The target is the head-tail connector protein from Halomonas, possibly a single domain of it.

Target sequence (its residues carry no prefix): MLDLEIIKQQCRIEPDESDEDQLLETYSNAARRYVENYTDRSLFETPEAALLSGAESPLVLDDDITTAMLVYIAYRFEDRQGEKPLPPAVNEILWPYRRLGV

Starting antibody Fv (heavy chain H: and light chain L:, each numbered sequentially): VH: EVQLQQSGAELVKPGASVKLSCTASGFTFTDYFMHWVKQRPEQGLEWIGRINPGNGNTKYDPKFQGKATITADTSSNSAYLQLSSLTSEDTAVYYCSRENDILFLDYWGQGTLVTVSA VL: DIQMTQSPSSLSASLGGKVTITCKASQDVYGLLAWYQHKPGKGPRLLIHYASILRPGIPSRFSGSGSGRDYSFSISNLEPEDIATYYCLQVDSGLTFGGGTKLEIK

Predicted structure:
């Protein structure tokens, strides 16, 4: 979903270093799942993918969601065991995108 | 210290309903998804569904649609699992668990045995 | 629905030995996979998250690896306390446990 190059830039990893590539991809997919859990919506890369899915309340990746995902990924990279609370900024960015239940 | 305390064992008749409880302490209840998991020895662990206590939203495994109803009460920090139209297939240990922000079930209750017997 | 096929369903091994358990997903789960230890009378215990990362306080004789659809879990230097049933869990789409592996030590 996110380009590995921008993930490495966020994590301050040299572009040509590939030792952590698989773990960074796992963190990127975890970020997607976190966004979907927090918003109660399915996340898609494009409006076309969202339309084809038939999802009830689709969410399309934009700059805000990308920023929240990058913060999540960088934080997981620094705290691999997940012992510390997630930075509040992640939820603050995602708050307006939530599907409000009735 | 994070704790999930589940209600006691239940002996119930076929066709009845039962409501199990899971009371949370040691964390902000509305910040974490609460899950229910069924355990039968031969079938292992099965995910039933989960609730977001902050807004009441639920999701269920399709196998449990119509069988299970998950609710939460933020005033008592408790999640509930109601099982309807009980049959012998519902005899199991039922666990509640908390989902953390790395997306995995990190703390579990002790389990509640439900026995469905005529 | 993602199906998880866990193998073997049971194992018997000697103290000090090593065992390996596998889980295969019906589709890519992108490393969003955990391993749990379950002993009777208690809730499951999370051992490994993101396929390979040990939880705090879990001995290093437990390990995990894999990507895509194929994941492995190993216990080396087996101790009597390792007698349990072990499960994988994927969290990419819904939550699906593997069928479990019952470990006995002879």
């Amino acid at each position: 979903m996110l380009d590995l190059e921008i993930i490495k830039q966020q994590c301050r990893i040299e572009p040509d270093e590939s030792d952590e590539d698989q773990l960074l991809e796992t963190y990127s997919n975890a970020a997607r799942r976190y966004v979907e859990n927090y918003t109660d919506r399915s996340l898609f890369e494009t409006p076309e993918a969202a339309l084809l899915s038939g999802a009830e309340s689709p969410l399309v990746l934009d700059d805000d969601i990308t920023t929240a995902m990058l913060v999540y990924i960088a934080y997981r990279f620094e705290d691999r065991q997940g012992e510390k609370p997630l930075p509040p900024a992640v939820n603050e960015i995602l708050w307006p995108y939530r599907r409000l239940g009735v | 210290e994070v704790q999930l305390q589940q209600s006691g064992a239940e002996l119930v008749k076929p066709g009845a309903s039962v409501k199990l409880s899971c009371t949370a302490s040691g964390f902000t209840f509305t910040d974490y998804f609460m899950h229910w998991v069924k355990q039968r020895p031969e079938q292992g662990l099965e995910w039933i569904g989960r609730i977001n206590p902050g807004n009441g939203n639920t999701k269920y495994d399709p196998k449990f649609q119509g069988k299970a109803t998950i609710t939460a009460d933020t005033s008592s920090n408790s999640a509930y699992l109601q099982l309807s139209s009980l049959t012998s297939e519902d005899t199991a240990v039922y666990y509640c668990s908390r989902e953390n922000d790395i997306l995995f079930l990190d703390y579990w209750g002790q389990g509640t045995l439900v026995t469905v017997s005529a | 629905d993602i199906q998880m096929t866990q193998s073997p369903s049971s194992l018997s091994a000697s103290l000090g030995g090593k065992v390996t358990i596998t889980c295969k997903a019906s589709q890519d789960v992108y490393g969003l996979l955990a391993w749990y230890q379950h002993k009777p009378g208690k809730g499951p215990r999370l051992l490994i998250h993101y396929a390979s990362i040990l939880r705090p306080g879990i001995p290093s004789r437990f390990s995990g690896s894999g990507s895509g659809r194929d994941y492995s879990f190993s216990i080396s230097n087996l101790e009597p306390e390792d007698i349990a049933t072990y499960y994988c869990l994927q969290v990419d789409s819904g939550l699906t446990f593997g069928g479990g592996t019952k470990l006995e030590i002879k």

Nothing here has been measured: every structure and every effect on binding is a computed prediction.

What does L:Y30F+L:L32F do to the starting design? The variant is far inferior by the score. In the original CDR-L1, L:Tyr30 and L:Leu32 rest against a target helix at Asn29, with the leucine also covering Ala30 and the tyrosine's backbone hydrogen bonding to Thr26. The variant cannot be placed reliably on the target, so it has no contacts to compare.

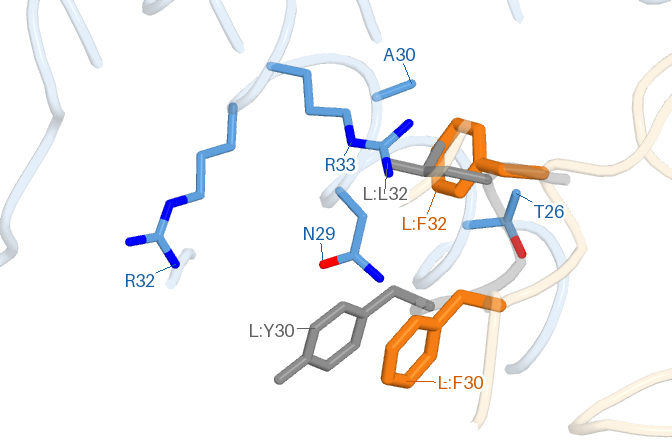
L:Y30F+L:L32F near Thr26, Asn29 and Ala30, with old side chains in gray, new ones in orange and target residues in blue. In every panel, a dashed line is a polar contact in that particular model; the description keeps to bonds found in a majority of the models.

How does H:F33W+L:Y50R fare? It is predicted to bind much more weakly. H:Trp33 in CDR-H1 lies against Asn37, as the phenylalanine does. In CDR-L2, L:Arg50 hydrogen bonds to Tyr27 and the Arg80 backbone but gives up the tyrosine's contacts with Ala30 and Tyr72, and nearby contacts with Arg80 and Gln81 disappear. Added positive charge may suit this arginine-rich surface poorly.

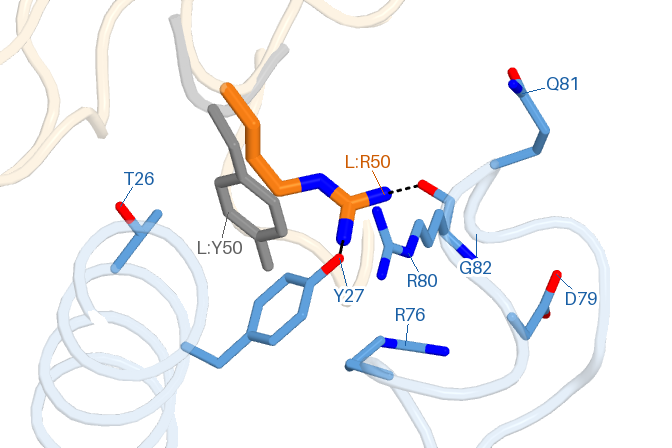
L:Y50R with Thr26, Tyr27, Arg76 and Arg80.

What about H:I102Y+L:Y30H? Predicted affinity is about the same. In CDR-H3, H:Tyr102 keeps the isoleucine's contact with Arg76, reaches Gly82 and hydrogen bonds to Asp79. L:His30 stays against Asn29 but lacks the backbone bond to Thr26. Gain and loss may cancel, and the starting sequence remains the working design.

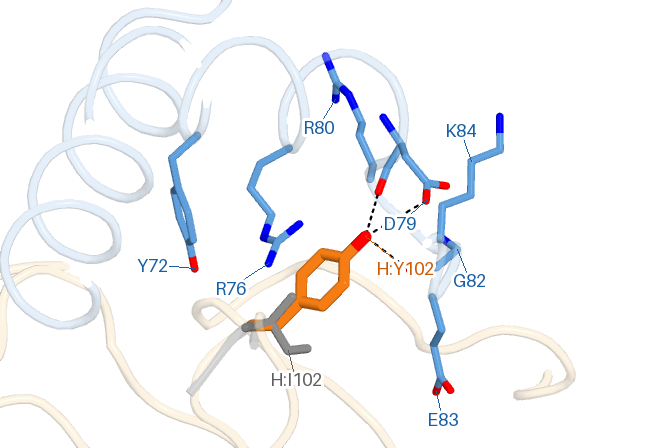
H:I102Y with Arg76, Asp79 and Gly82.

What follows from H:L103F+L:G31P? A large drop in affinity is expected. In the working design, H:Leu103 of CDR-H3 sits on Ala30 and Arg33, while L:Gly31 only grazes Thr26. The variant has no dependable modelled position. Proline restricts a backbone that glycine leaves free and could distort CDR-L1, though the larger ring at H:103 may contribute.

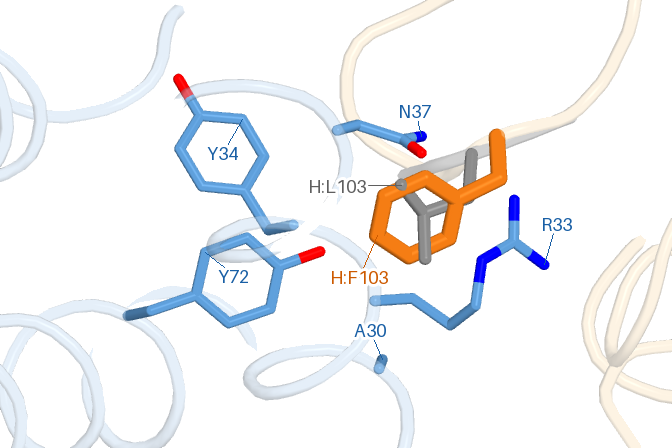
H:L103F with Ala30, Arg33 and Tyr34.

Where does H:I102L+L:L32Y land? By the score, it is greatly inferior. The replaced side chains lie against Arg76 and against Asn29 and Ala30, respectively, and the prediction fails to settle on a binding arrangement. This is another failure involving a ring at L:32, which hints at limited room there.

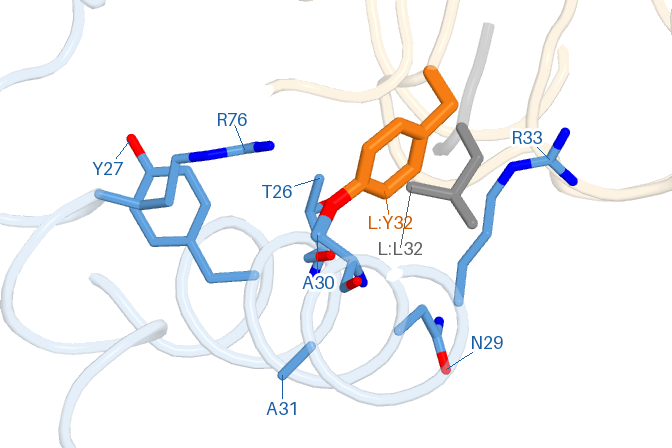
L:L32Y with Thr26, Asn29 and Ala30.

And H:F33V+L:L32F? Much weaker binding is predicted, again without a trustworthy complex. Valine removes the ring that covers Asn37, while phenylalanine adds bulk over Asn29 and Ala30. An aromatic L:32 has now fared badly with three different partners, making it the likely culprit, although it is never tested alone.

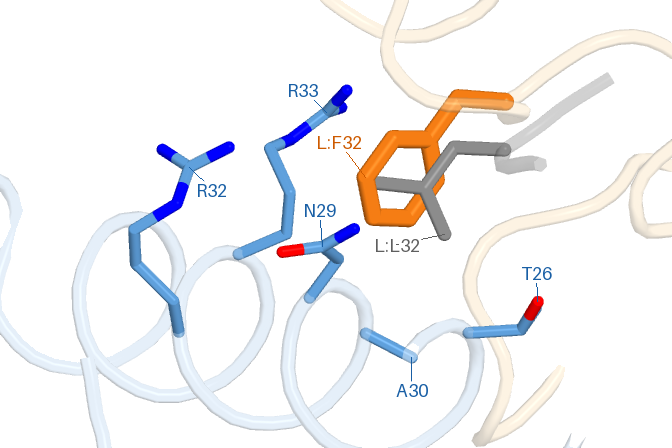
L:L32F with Asn29, Ala30 and Arg33.

How does H:F33Y+L:L32I compare? It is expected to reduce affinity. H:Tyr33 stays against Asn37 and adds a hydrogen bond to its backbone, and L:Ile32 touches Asn29 and Ala30 just as leucine does. These contacts do not explain the decline. Isoleucine branches closer to the backbone and may simply fit less comfortably.

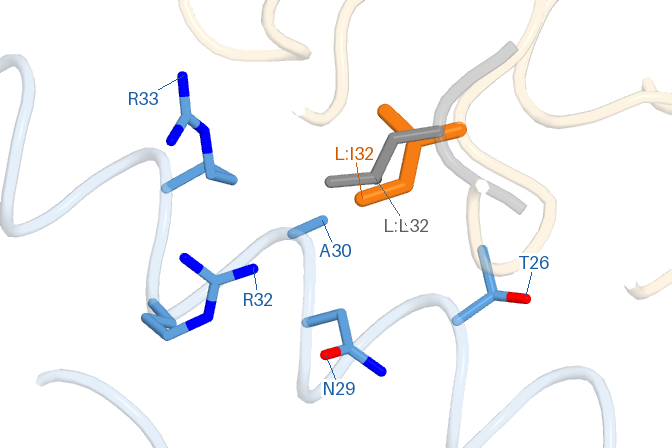
L:L32I with Asn29 and Ala30.

What happens with H:D101L+H:L103I? This variant is inferior by the score. H:Asp101 in CDR-H3 forms a salt bridge and a backbone hydrogen bond with Arg76; leucine loses both, retaining only the backbone bond to Tyr72. H:Ile103 preserves the contacts with Ala30 and Arg33. The loss of polarity at H:101 is a plausible cause, although light-chain contacts with Glu83 and Arg33 also lapse.

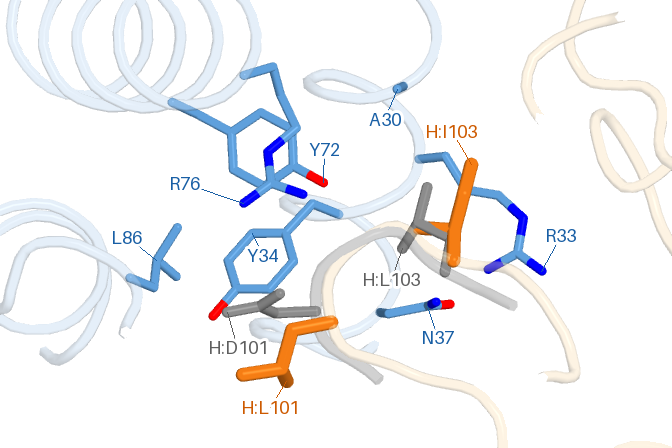
H:D101L+H:L103I with Ala30, Arg33, Tyr72 and Arg76.

What is the effect of H:N55Y+L:L95E? The variant is predicted to bind more tightly and becomes the working design. Neither original residue holds a steady contact with the target. Now H:Tyr55 in CDR-H2 leans on Arg98 and hydrogen bonds to the Arg99 backbone, while L:Glu95 in CDR-L3 forms a salt bridge with Arg33. A flat ring and a carboxylate both suit arginine, so either could be helping. Elsewhere, H:Arg50 gains a bond to Asn37 but sits near the like-charged Arg33, and H:Asp101 shifts from Arg76 toward Leu86.

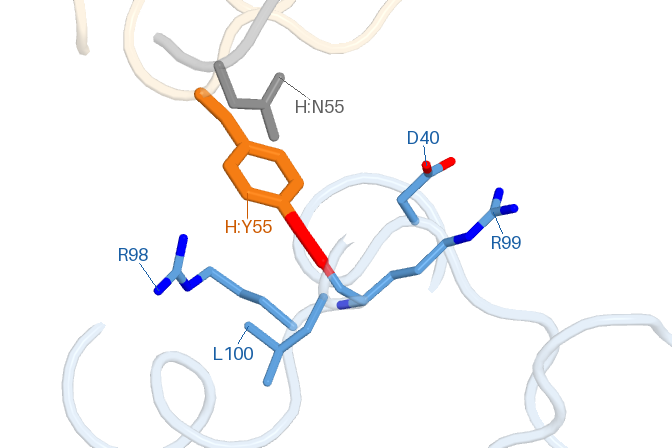
H:N55Y with Arg98 and Arg99.

From this working design, what does H:D101Y+H:L103F bring? Affinity is expected to fall sharply. H:Tyr101 trades the aspartate's contacts with Tyr72 and Leu86 for Arg76, Lys84 and Pro85. H:Phe103 adds Tyr72 to the leucine's Ala30, Arg33 and Tyr34. However, H:Tyr55 leaves Arg98 and H:Glu99 loses its bond to Asn37, suggesting that the extra bulk in CDR-H3 disturbs the wider fit.

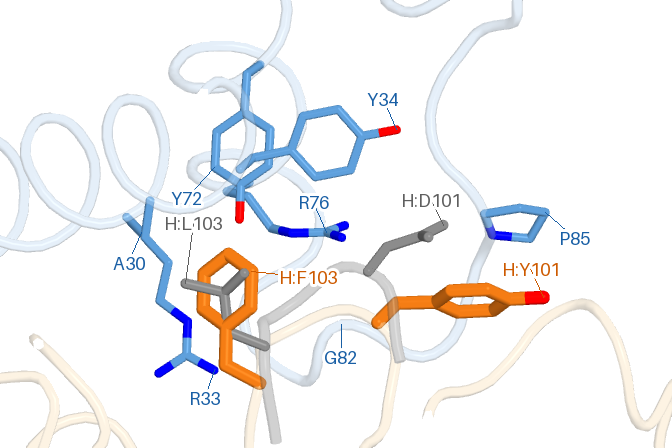
H:D101Y+H:L103F with Arg33, Tyr34, Tyr72, Arg76 and Pro85.

How about H:G54E+L:Y50T? It is superior by the score, and both edits are carried forward. H:Glu54 in CDR-H2 just brushes Trp95, where glycine has no lasting contact. L:Thr50 gives up the tyrosine's packing against Thr26, Tyr27 and Ala30 and hydrogen bonds to Arg76 instead. H:Ile102 gains a backbone bond to Arg76 and contact with Gln81, and H:Asp101 meets Tyr75, although some light-chain contacts with Arg80 and Gln81 go. A small residue at L:50, unlike tyrosine or arginine, may let CDR-H3 settle closer.

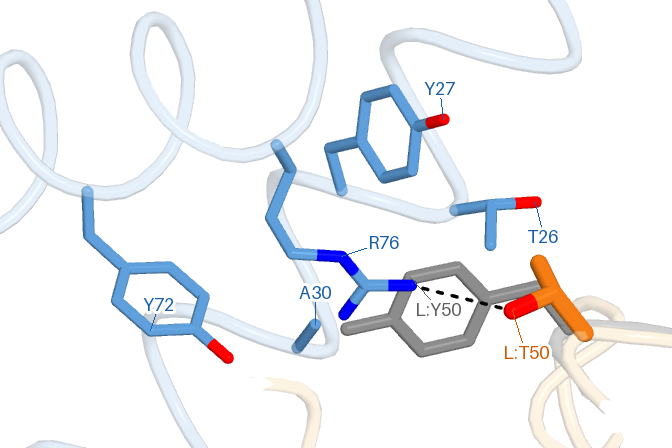
L:Y50T with Thr26, Tyr27, Ala30 and Arg76.

What comes of H:L103K+L:I53L? Binding is predicted to be far weaker. L:Leu53 in CDR-L2 touches Arg80 as isoleucine does. H:Lys103, however, abandons Ala30, Arg33 and Tyr34 and only skims Asn37, while other heavy-chain contacts with Asn37 and Arg98 vanish. The lysine is the likelier problem, since it brings positive charge to a largely nonpolar patch beside Arg33.

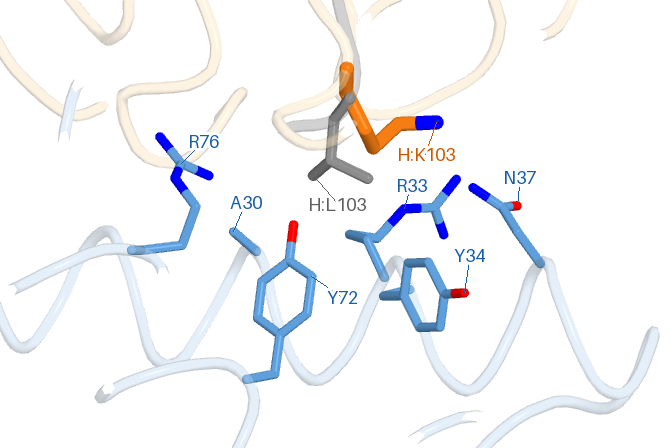
H:L103K with Ala30, Arg33, Tyr34 and Asn37.

Where does H:Y55N+L:V91F leave things? The variant is expected to reduce affinity. Restoring asparagine at H:55 removes the contact with Arg98, and H:Arg50 loses its bond to Asn37. In CDR-L3, L:Phe91 keeps the valine's backbone bond to Arg33. This fits a useful role for H:Tyr55, though a cost from the phenylalanine cannot be excluded.

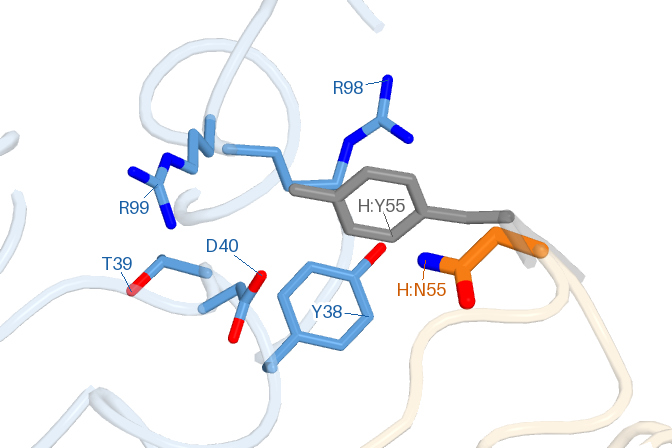
H:Y55N with Asp40, Arg98 and Arg99.

What does L:D92S+L:E95V change? By the score, very little, and the working design stays. L:Ser92 in CDR-L3 keeps the backbone bond to Arg32 but loses the aspartate's salt bridge, and L:Val95 makes only glancing contact with Arg33 in place of the glutamate's bridge. A new salt bridge from H:Lys59 to Asp40 may compensate. Alternatively, these acids may contribute little, which would point to H:Tyr55 as the main source of the gain from H:N55Y+L:L95E.

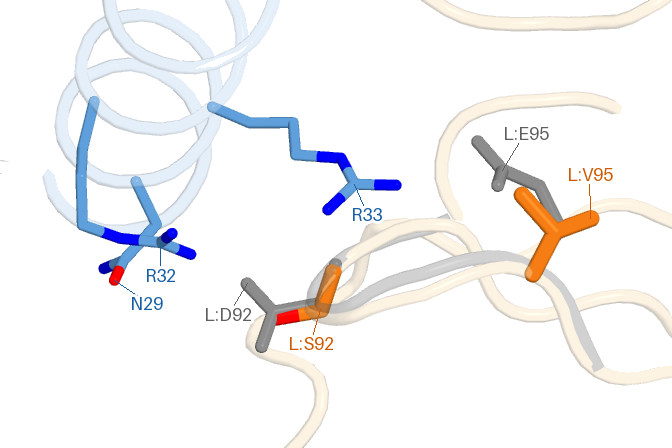
L:D92S+L:E95V with Arg32 and Arg33.

How does H:I102V+H:L103P turn out? It is predicted to bind about as tightly as the working design and is not kept. H:Val102 retains the backbone bond and packing with Arg76 but loses Gln81. H:Pro103 touches Arg33 without the leucine's reach to Ala30 and Tyr34. H:Glu99 gains a salt bridge to Arg33 and H:Arg50 packs against Asn37, perhaps offsetting the smaller side chains.

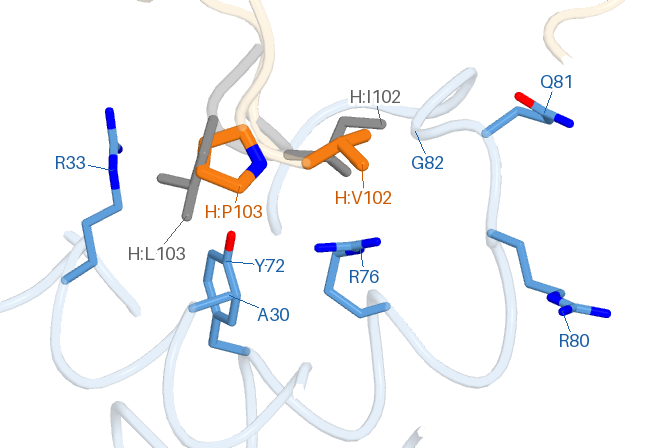
H:I102V+H:L103P with Ala30, Arg33, Arg76 and Gln81.

And what of H:I102A+H:L103F? Weaker binding is predicted. H:Ala102 still touches Arg76 but loses both the backbone bond to it and the contact with Gln81. H:Phe103 again extends to Tyr72, and H:Glu99 bridges to Arg33, yet the variant falls short. Every variant containing H:Phe103 has lost ground, so the ring may be too large, though alanine may also be too small at H:102.

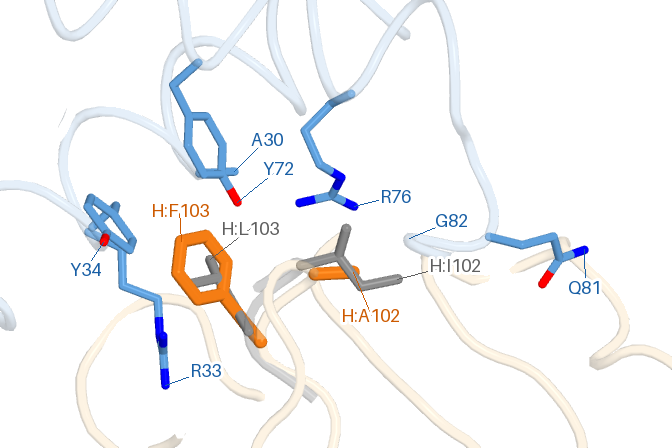
H:I102A+H:L103F with Ala30, Arg33, Tyr34, Tyr72 and Arg76.

What does H:R50S+H:D101N do? It is expected to enhance affinity and becomes the working design. H:Ser50 in CDR-H2 makes no steady contact, forfeiting the arginine's bond to Asn37, but it removes a positive charge near Arg33, which now pairs with H:Glu99. H:Asn101 keeps the backbone bond to Tyr72 and the packing against Tyr75, and exchanges the Leu86 contacts for hydrogen bonds to Tyr75 and the Lys84 backbone. Unlike aspartate, its side chain can donate hydrogen bonds as well as accept them. Charge relief and better bonding could both contribute.

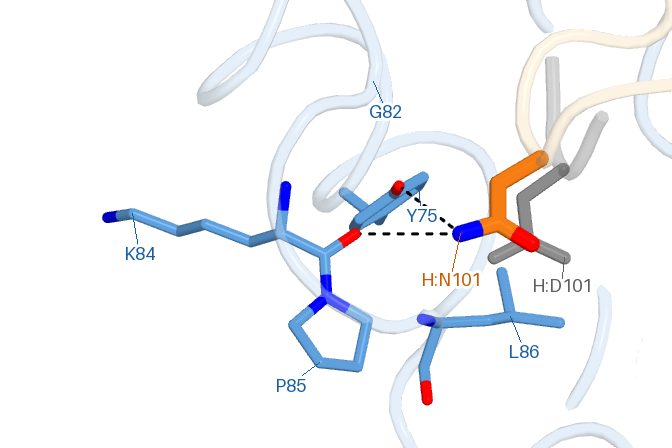
H:D101N with Tyr75, Lys84 and Leu86.

This variant is the best overall. It carries H:R50S+H:G54E+H:N55Y+H:D101N+L:Y50T+L:L95E, has a confidently modelled interface, and is predicted to bind far more tightly than the starting design.

Final sequence: VH: EVQLQQSGAELVKPGASVKLSCTASGFTFTDYFMHWVKQRPEQGLEWIGSINPEYGNTKYDPKFQGKATITADTSSNSAYLQLSSLTSEDTAVYYCSRENNILFLDYWGQGTLVTVSA VL: DIQMTQSPSSLSASLGGKVTITCKASQDVYGLLAWYQHKPGKGPRLLIHTASILRPGIPSRFSGSGSGRDYSFSISNLEPEDIATYYCLQVDSGETFGGGTKLEIK

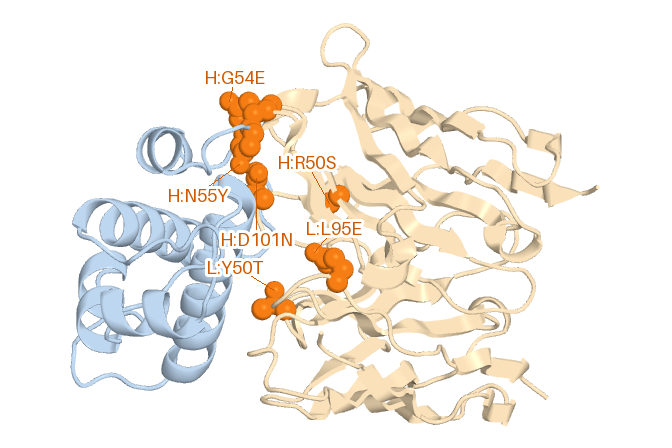
The whole final complex, with the target in pale blue, the binder in pale orange and side chains that differ from the start as orange spheres.

So what does this target want from a binder? Since the edits all come in pairs, preferences at single positions are inferences. Along the helix from Thr26 to Asn37, the predictions favor leucine at L:32 and H:103 around Ala30, L:Tyr30 against Asn29 and H:Phe33 over Asn37. Proline is tolerated at H:103 alongside H:Val102. L:Val91 and L:Asp92 hold Arg33 and Arg32 through their backbones. Acidic side chains at H:99, L:92 and L:95 complement those arginines, though the light-chain pair appears replaceable.

Around Tyr72, Tyr75 and Arg76, the predictions favor a compact polar residue at H:101, a small hydrogen-bonding one at L:50, and isoleucine at H:102, where valine and tyrosine also appear in variants that hold level. CDR-L2 covers Arg80 and Gln81. At the other edge, tyrosine at H:55 reaches Arg98, H:Glu54 meets Trp95 and H:Lys59 pairs with Asp40.

The predictions argue against rings at L:32 and H:103, leucine or tyrosine at H:101, and probably proline at L:31. They also disfavor positive charge at H:50, H:103 and L:50, where it faces the target's own arginines.